A tyrosine on a β-strand of ribosome-binding factor A from Rhodovulum is the landmark of the site considered here. Its strand continues through an arginine and a phenylalanine, and nearby helices add a patch of aliphatic side chains. The binder is a nanobody, and residues are numbered sequentially along each chain rather than by an antibody scheme.

The target sequence is: MENIAKAIEEVVRDRFADVRIVRVDVEEGQDHDGDQVFFVRVVFDSEIKDLDAAKLSGITRHLRSRLFDLGDERFPYTRFISQADFEGEAA

The starting nanobody is: EVQLQESGGGLVQAGGSLRLSCAASGSNLSKDLMGWYRQAPGKQREVVAVISSRGSTSYVDSVKGRFTISRDNAKNTVYLQMNSLKPEDTAVYYCNVIGWEGGPEAEWGKGTLVTVSS

Predicted structure:
Amino acid sequence: MENIAKAIEEVVRDRFADVRIVRVDVEEGQDHDGDQVFFVRVVFDSEIKDLDAAKLSGITRHLRSRLFDLGDERFPYTRFISQADFEGEAA
Amino acid sequence: EVQLQESGGGLVQAGGSLRLSCAASGSNLSKDLMGWYRQAPGKQREVVAVISSRGSTSYVDSVKGRFTISRDNAKNTVYLQMNSLKPEDTAVYYCNVIGWEGGPEAEWGKGTLVTVSS
């Protein structure tokens, strides 16, 4: 798990090197059909307005490619959450 | 589980306009990055527009200046205003959470067909 979580974080930070990524959280879980999946939460510091739409939407393909290289076929459901929304939720 | 229902598609002549709607239920998506995608015959589903929880937007070059994504978080709904439509815009249009593309088909709505005739 720790190697997989690190690999996921590396993919995210490499893809968004020009954005301040506050944290990348990775959890194992099941979808509503009981299939094993990952839940990936990407917390970013700033507005997404300077990010390219294709980069944002393509993250899952890059994550799946990296996971496949590690022998893992679990789908990485990814959510992007601003630091402000993340801290408001926790506060 | 999220259920997504796209609507507003139809047949329109080149230069025309359409407004698409995406109603989400089963989960509140107000804090998520949302996007509109399209899939033309024989092609993969591709993103065209993204909107943040706070209303910031991003577009692919092929639709910049012609398409406008917006959202109404109180209604858990996302919209796509499409102006100056071209035949190459012909596709089935879908909405979803950004980061879920390539996932199980059950996570996607049925889409709404847009046909642009010359």

All complexes described here are computed models, and every binding outcome is a prediction drawn from them rather than a measurement.

In the starting model, the nanobody's CDR3 gathers around that tyrosine, Y77, through W100, P104 and E107, while its G99 pairs backbone to backbone with target T78. Binder L33, V50 and I98 cover the nonpolar patch formed by target I48, A53, L56 and F80. Each round alters the working design, the best so far, and is judged against it.

The first round makes G102→N in CDR3, where the glycine only grazes target R64 and F75. The change is predicted to be deleterious and is discarded. The asparagine makes little contact with target T60, R61 and F75, and the backbone of binder G99 loses its hydrogen bond to T60. The loop may depend on a conformation that glycine adopts most easily.

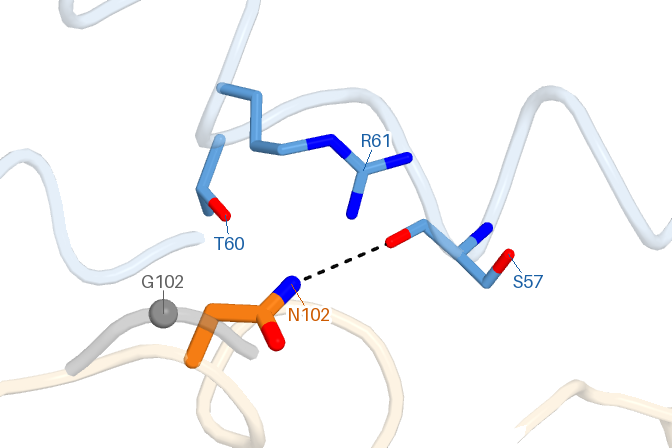
G102→N beside target S57, T60 and R61, with the old side chain in gray, the new one in orange and target residues in blue. Only one of the repeated predictions is pictured each time, with dashes for its possible hydrogen bonds; the discussion ignores those that don't recur across predictions.

Next comes D32→Y in CDR1, replacing an aspartate that forms a salt bridge with target R79. This is predicted to be beneficial, and Y32 enters the working design. The tyrosine packs against R79, which gains a hydrogen bond to the backbone of binder K31. Binder R54 also forms a salt bridge with target D85, although some hydrogen bonds elsewhere are lost. An aromatic ring can lie along an arginine side chain, which may suit this site better than charge pairing.

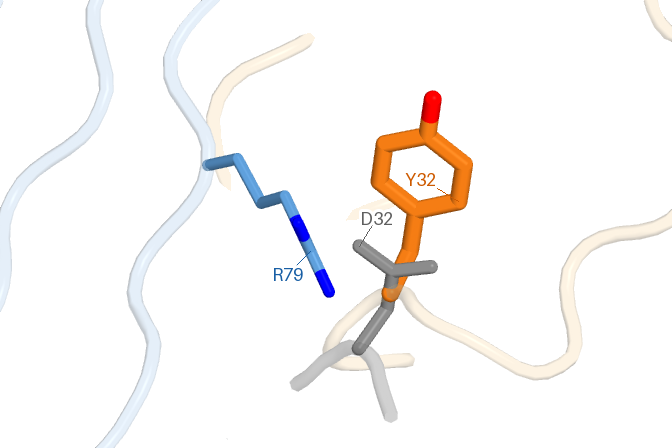
D32→Y beside target R79.

The change W100→I replaces the CDR3 tryptophan that rests on target Y77. It is predicted to be strongly deleterious, so tryptophan stays. Isoleucine still reaches Y77 and adds target F75, but binder K31 trades its backbone bond to R79 for contacts with target I81, D85 and E89. The large indole may help seat the neighbouring loops in a way that a smaller side chain cannot.

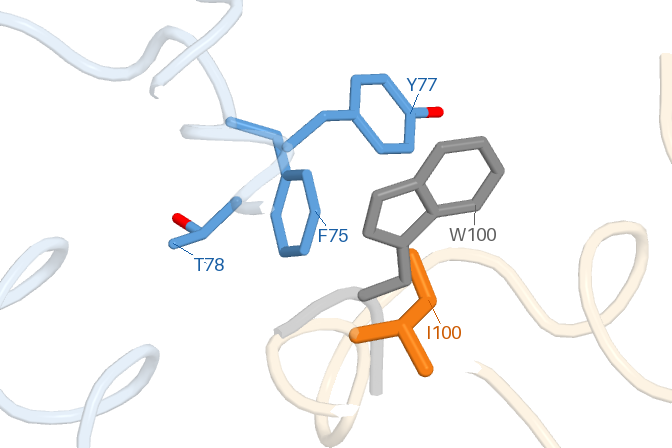
W100→I with target F75, Y77 and T78.

One round combines K31→D, G102→F and E105→N. Binder K31 lies against the similarly charged target R79, G102 skims target R64 and F75, and E105 contacts target D31 and hydrogen-bonds to H32 and Y77. The combination is predicted to be deleterious, and none of it is kept. The new aspartate scarcely reaches R79, the phenylalanine finds little to pack against, and the asparagine hydrogen-bonds to target D31 and D33. This round alone cannot assign the cost to any one change.

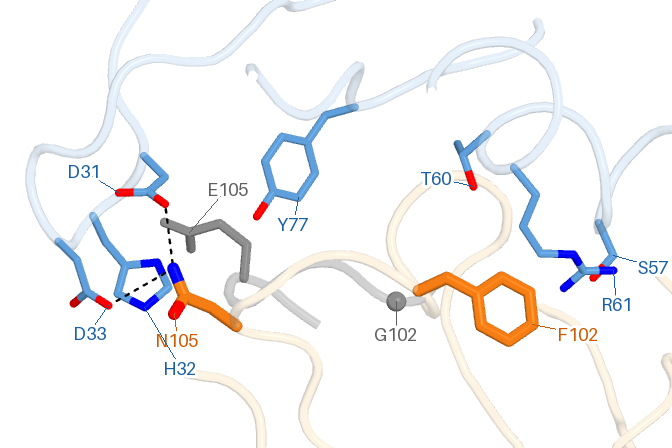
E105→N and G102→F among target D31, H32, D33, S57, T60, R61 and Y77.

E105→N is then made alone, removing a negative charge near target D31 from a residue that also engages H32 and Y77. The effect is predicted to be neutral, and E105 remains. Asparagine preserves the hydrogen bonds to H32 and Y77, so the charge appears to matter little. The preceding loss therefore probably involves the changes at binder positions 31 or 102.

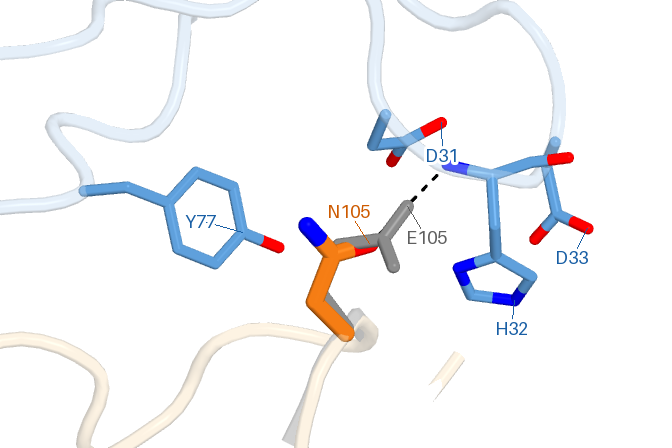
E105→N with target D31, H32, D33 and Y77.

With E105→Q, the same glutamate, lying against target D31, H32 and Y77, becomes an amide of equal length. This too is predicted to be neutral and is not adopted. Glutamine keeps the packing and the backbone bond to Y77 but gives up hydrogen bonding to H32. Either that bonding contributes little, or relief of the repulsion from D31 offsets its loss.

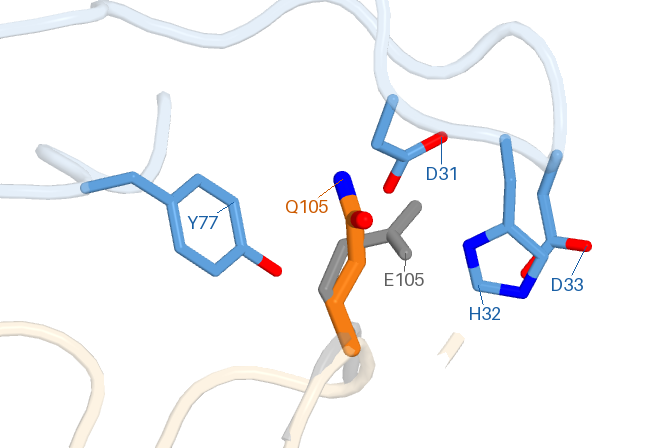
E105→Q with target D31, H32, D33 and Y77.

In CDR2, S56→W replaces a serine that touches target I48. The prediction is deleterious, and the serine is retained. Tryptophan lies against target K49 instead, and binder S52 also loses contact with I48. Hydrogen bonds gained at target D85 and A53 apparently do not make up for the poorer cover of this isoleucine.

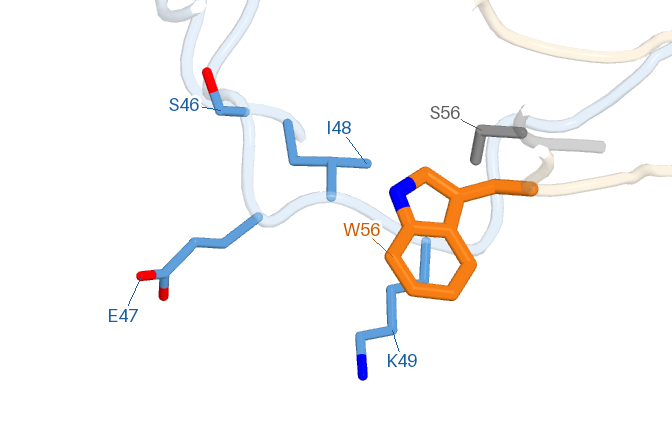
S56→W near target S46, E47, I48 and K49.

G103→L adds a side chain to a CDR3 glycine that only brushes target F75 and Y77. It is predicted to be strongly deleterious and is dropped. Leucine does pack against both rings, but the backbone bonds from binder G99 to target T78 and from binder K31 to target R79 disappear. The added bulk or lost flexibility probably disturbs the fit along the target strand.

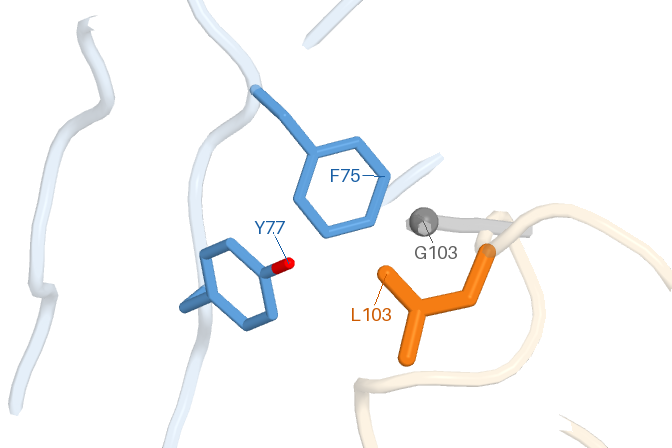
G103→L beside target F75 and Y77.

The adjacent proline, in marginal contact with target D31, H32 and Y77, is replaced in P104→L. This change is predicted to be beneficial and is carried forward. The backbone of L104 now hydrogen-bonds to Y77. Proline lacks an amide hydrogen and constrains the chain, so the gain may owe more to its removal than to the leucine side chain.

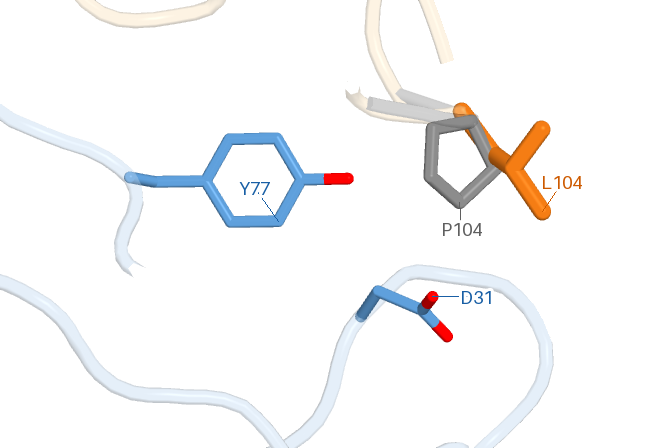
P104→L beside target D31 and Y77.

In CDR1, L33→K replaces a leucine nestled among target I48, L56 and F80. The result is predicted to be strongly deleterious, and the working design stands. Modelling yields no reliable arrangement of the complex, so no new contacts can be described. A likely cause is the cost of burying a charge among nonpolar side chains.

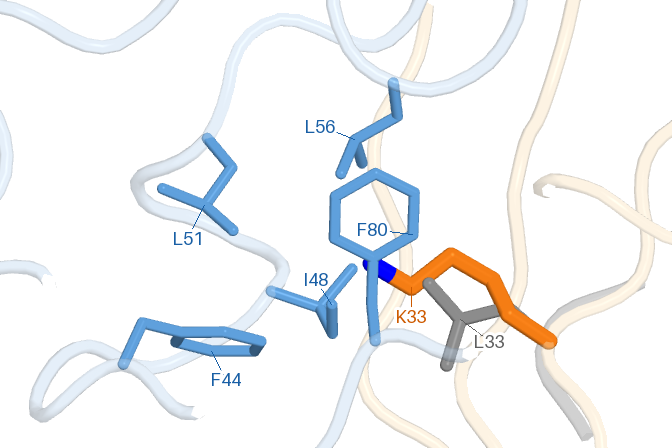
L33→K laid onto the earlier design's pose, with target F44, I48, L51, L56 and F80.

L33→F places an aromatic ring where the same leucine meets target I48, L56 and F80. It is also predicted to be strongly deleterious, leaving L33 in place. Again the nanobody cannot be positioned with confidence. Taken with the lysine result, this suggests that the patch selects for size and shape as well as nonpolar character.

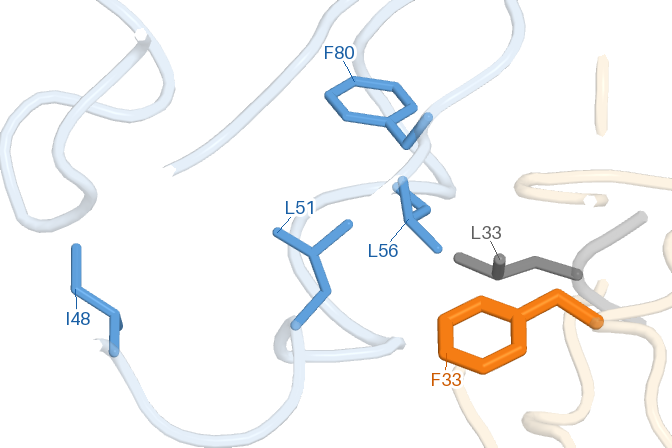
L33→F with target I48, L51, L56 and F80.

Another round joins S56→E, S58→L and I98→V. In the working design, binder S56 hydrogen-bonds to the backbone of target K49, S58 bonds to that of L51 and touches I48, and I98 packs against target L56, S57 and F80. Together the changes are predicted to be beneficial, and all are kept. L58 spreads across target I48, K49, L51 and A53, E56 rests on I48 despite the nearby negative charge of target E47, and V98 retains only L56. Broader nonpolar cover by L58 is a plausible explanation, but the changes are not separated and none can be credited alone.

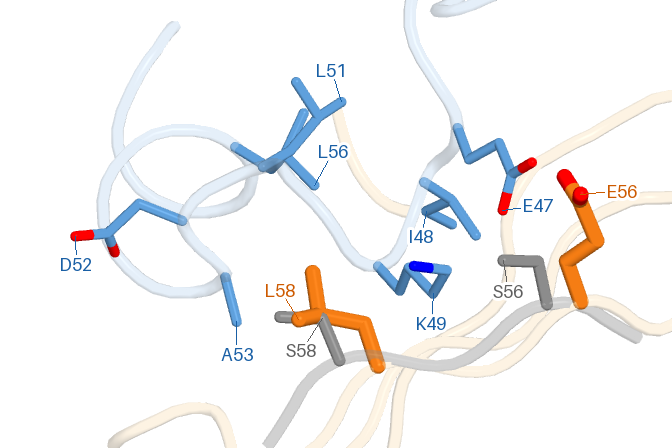
S58→L and S56→E with target E47, I48, K49, L51, D52, A53 and L56.

E105→G removes the side chain that lies against target D31, H32 and Y77. This is predicted to be deleterious, so glutamate stays. Only the backbone bond to Y77 survives. Since asparagine and glutamine are tolerated in earlier rounds, the position seems to need a side chain, charged or not, to supply packing or to steady the loop.

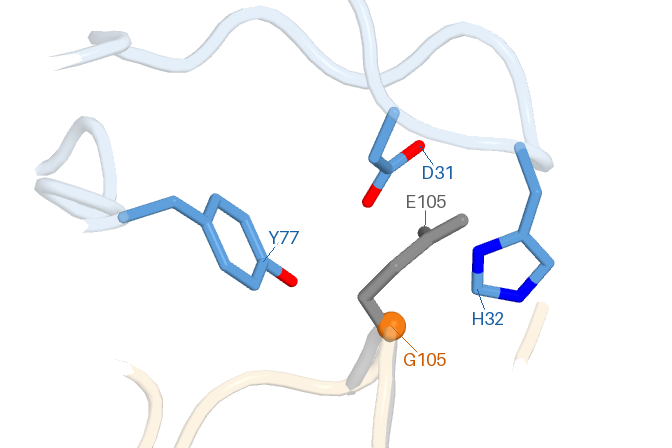
E105→G with target D31, H32 and Y77.

W100→Y exchanges the indole on target Y77 for a smaller aromatic ring. The exchange is predicted to be strongly deleterious and is set aside. The new tyrosine touches target Y77, T78 and R79 and hydrogen-bonds to the arginine, yet binder K31 loses its hold on R79 and moves toward target I81 and D85. Isoleucine produces a similar shift, which supports the inference that tryptophan maintains the arrangement of the surrounding interface.

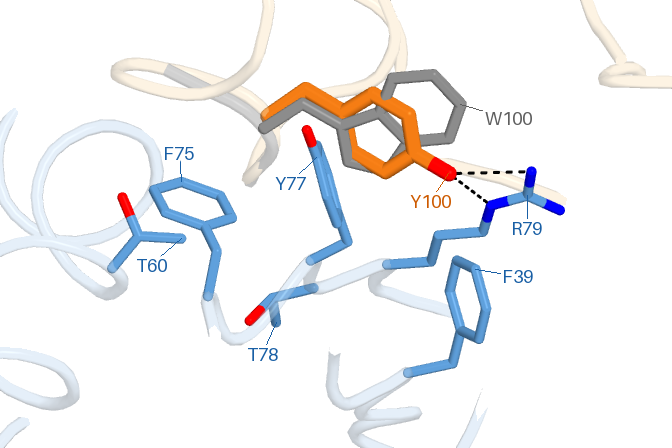
W100→Y among target F39, T60, F75, Y77, T78 and R79.

Y32→E puts an acid in place of the tyrosine that packs against target R79. The prediction is deleterious, and Y32 is retained. Glutamate forms a salt bridge with R79, but packing is lost between binder K31 and R79 and between binder L58 and target I48. Both acids tried here fare worse than tyrosine, suggesting that the ring's surface is worth more than a complementary charge.

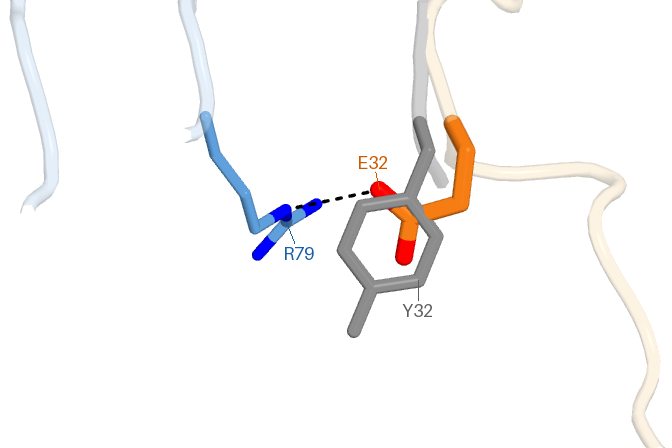
Y32→E beside target R79.

In CDR2, V50→F enlarges a valine that now makes only glancing contact with target I48 and A53. It is predicted to be strongly deleterious and is not kept. Phenylalanine packs against target A53, L56 and S57, while binder E101 loses contact with S57. These contacts do not readily explain so large a penalty, though the ring may crowd the helix.

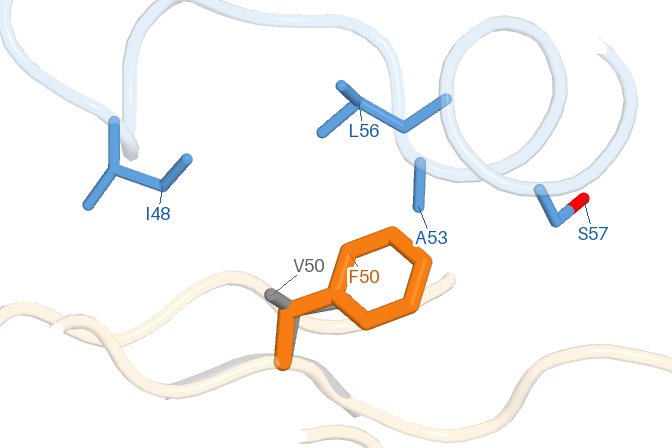
V50→F with target I48, A53, L56 and S57.

E56→S, V98→R and G103→N are made together, at residues that respectively rest on target I48, pack against target L56 and skim target F75 and Y77. The set is predicted to be strongly deleterious, and the working design is unchanged. No dependable binding geometry emerges. An arginine facing the nonpolar patch and the loss of glycine at binder position 103 are both plausible causes, but their effects cannot be disentangled.

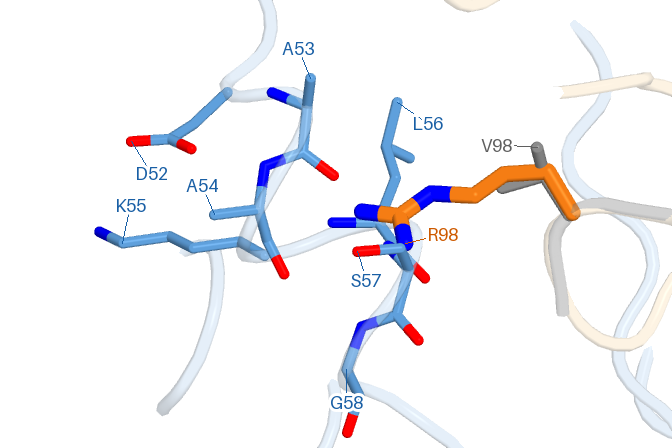
V98→R laid onto the earlier design's pose, with target residues D52 through G58.

The best design overall thus carries D32→Y, S56→E, S58→L, I98→V and P104→L. Together these changes are predicted to be strongly beneficial relative to the start, and the interface is modelled with confidence.

Its sequence is: EVQLQESGGGLVQAGGSLRLSCAASGSNLSKYLMGWYRQAPGKQREVVAVISSRGETLYVDSVKGRFTISRDNAKNTVYLQMNSLKPEDTAVYYCNVVGWEGGLEAEWGKGTLVTVSS

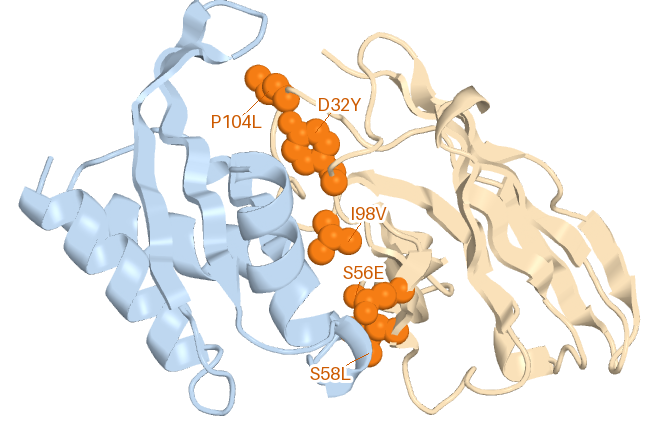
The whole final complex, with the target in pale blue, the binder in pale orange and side chains that differ from the start as orange spheres.

The predictions favor a binder that fits the target's nonpolar patch closely while holding its strand through backbone hydrogen bonds. Over target I48, A53, L56 and F80, they favor aliphatic side chains of moderate size: leucine at binder position 33, valine at 50, and L58 and V98, which are supported only as a set with E56. Along target Y77 to R79, they favor tryptophan at binder position 100, tyrosine at 32 and leucine rather than proline at 104, with the backbone bonds of K31 and G99 intact. Glycine is preferred at binder positions 102 and 103, whereas 105 accepts glutamate, glutamine or asparagine but fares worse as glycine.

On the binder, the models argue against lysine at 33, acids at 32, large aromatics at 33, 50 or 56, and smaller substitutes for W100. Above all, they disfavor adding local contacts at the expense of the backbone bonds to the target strand.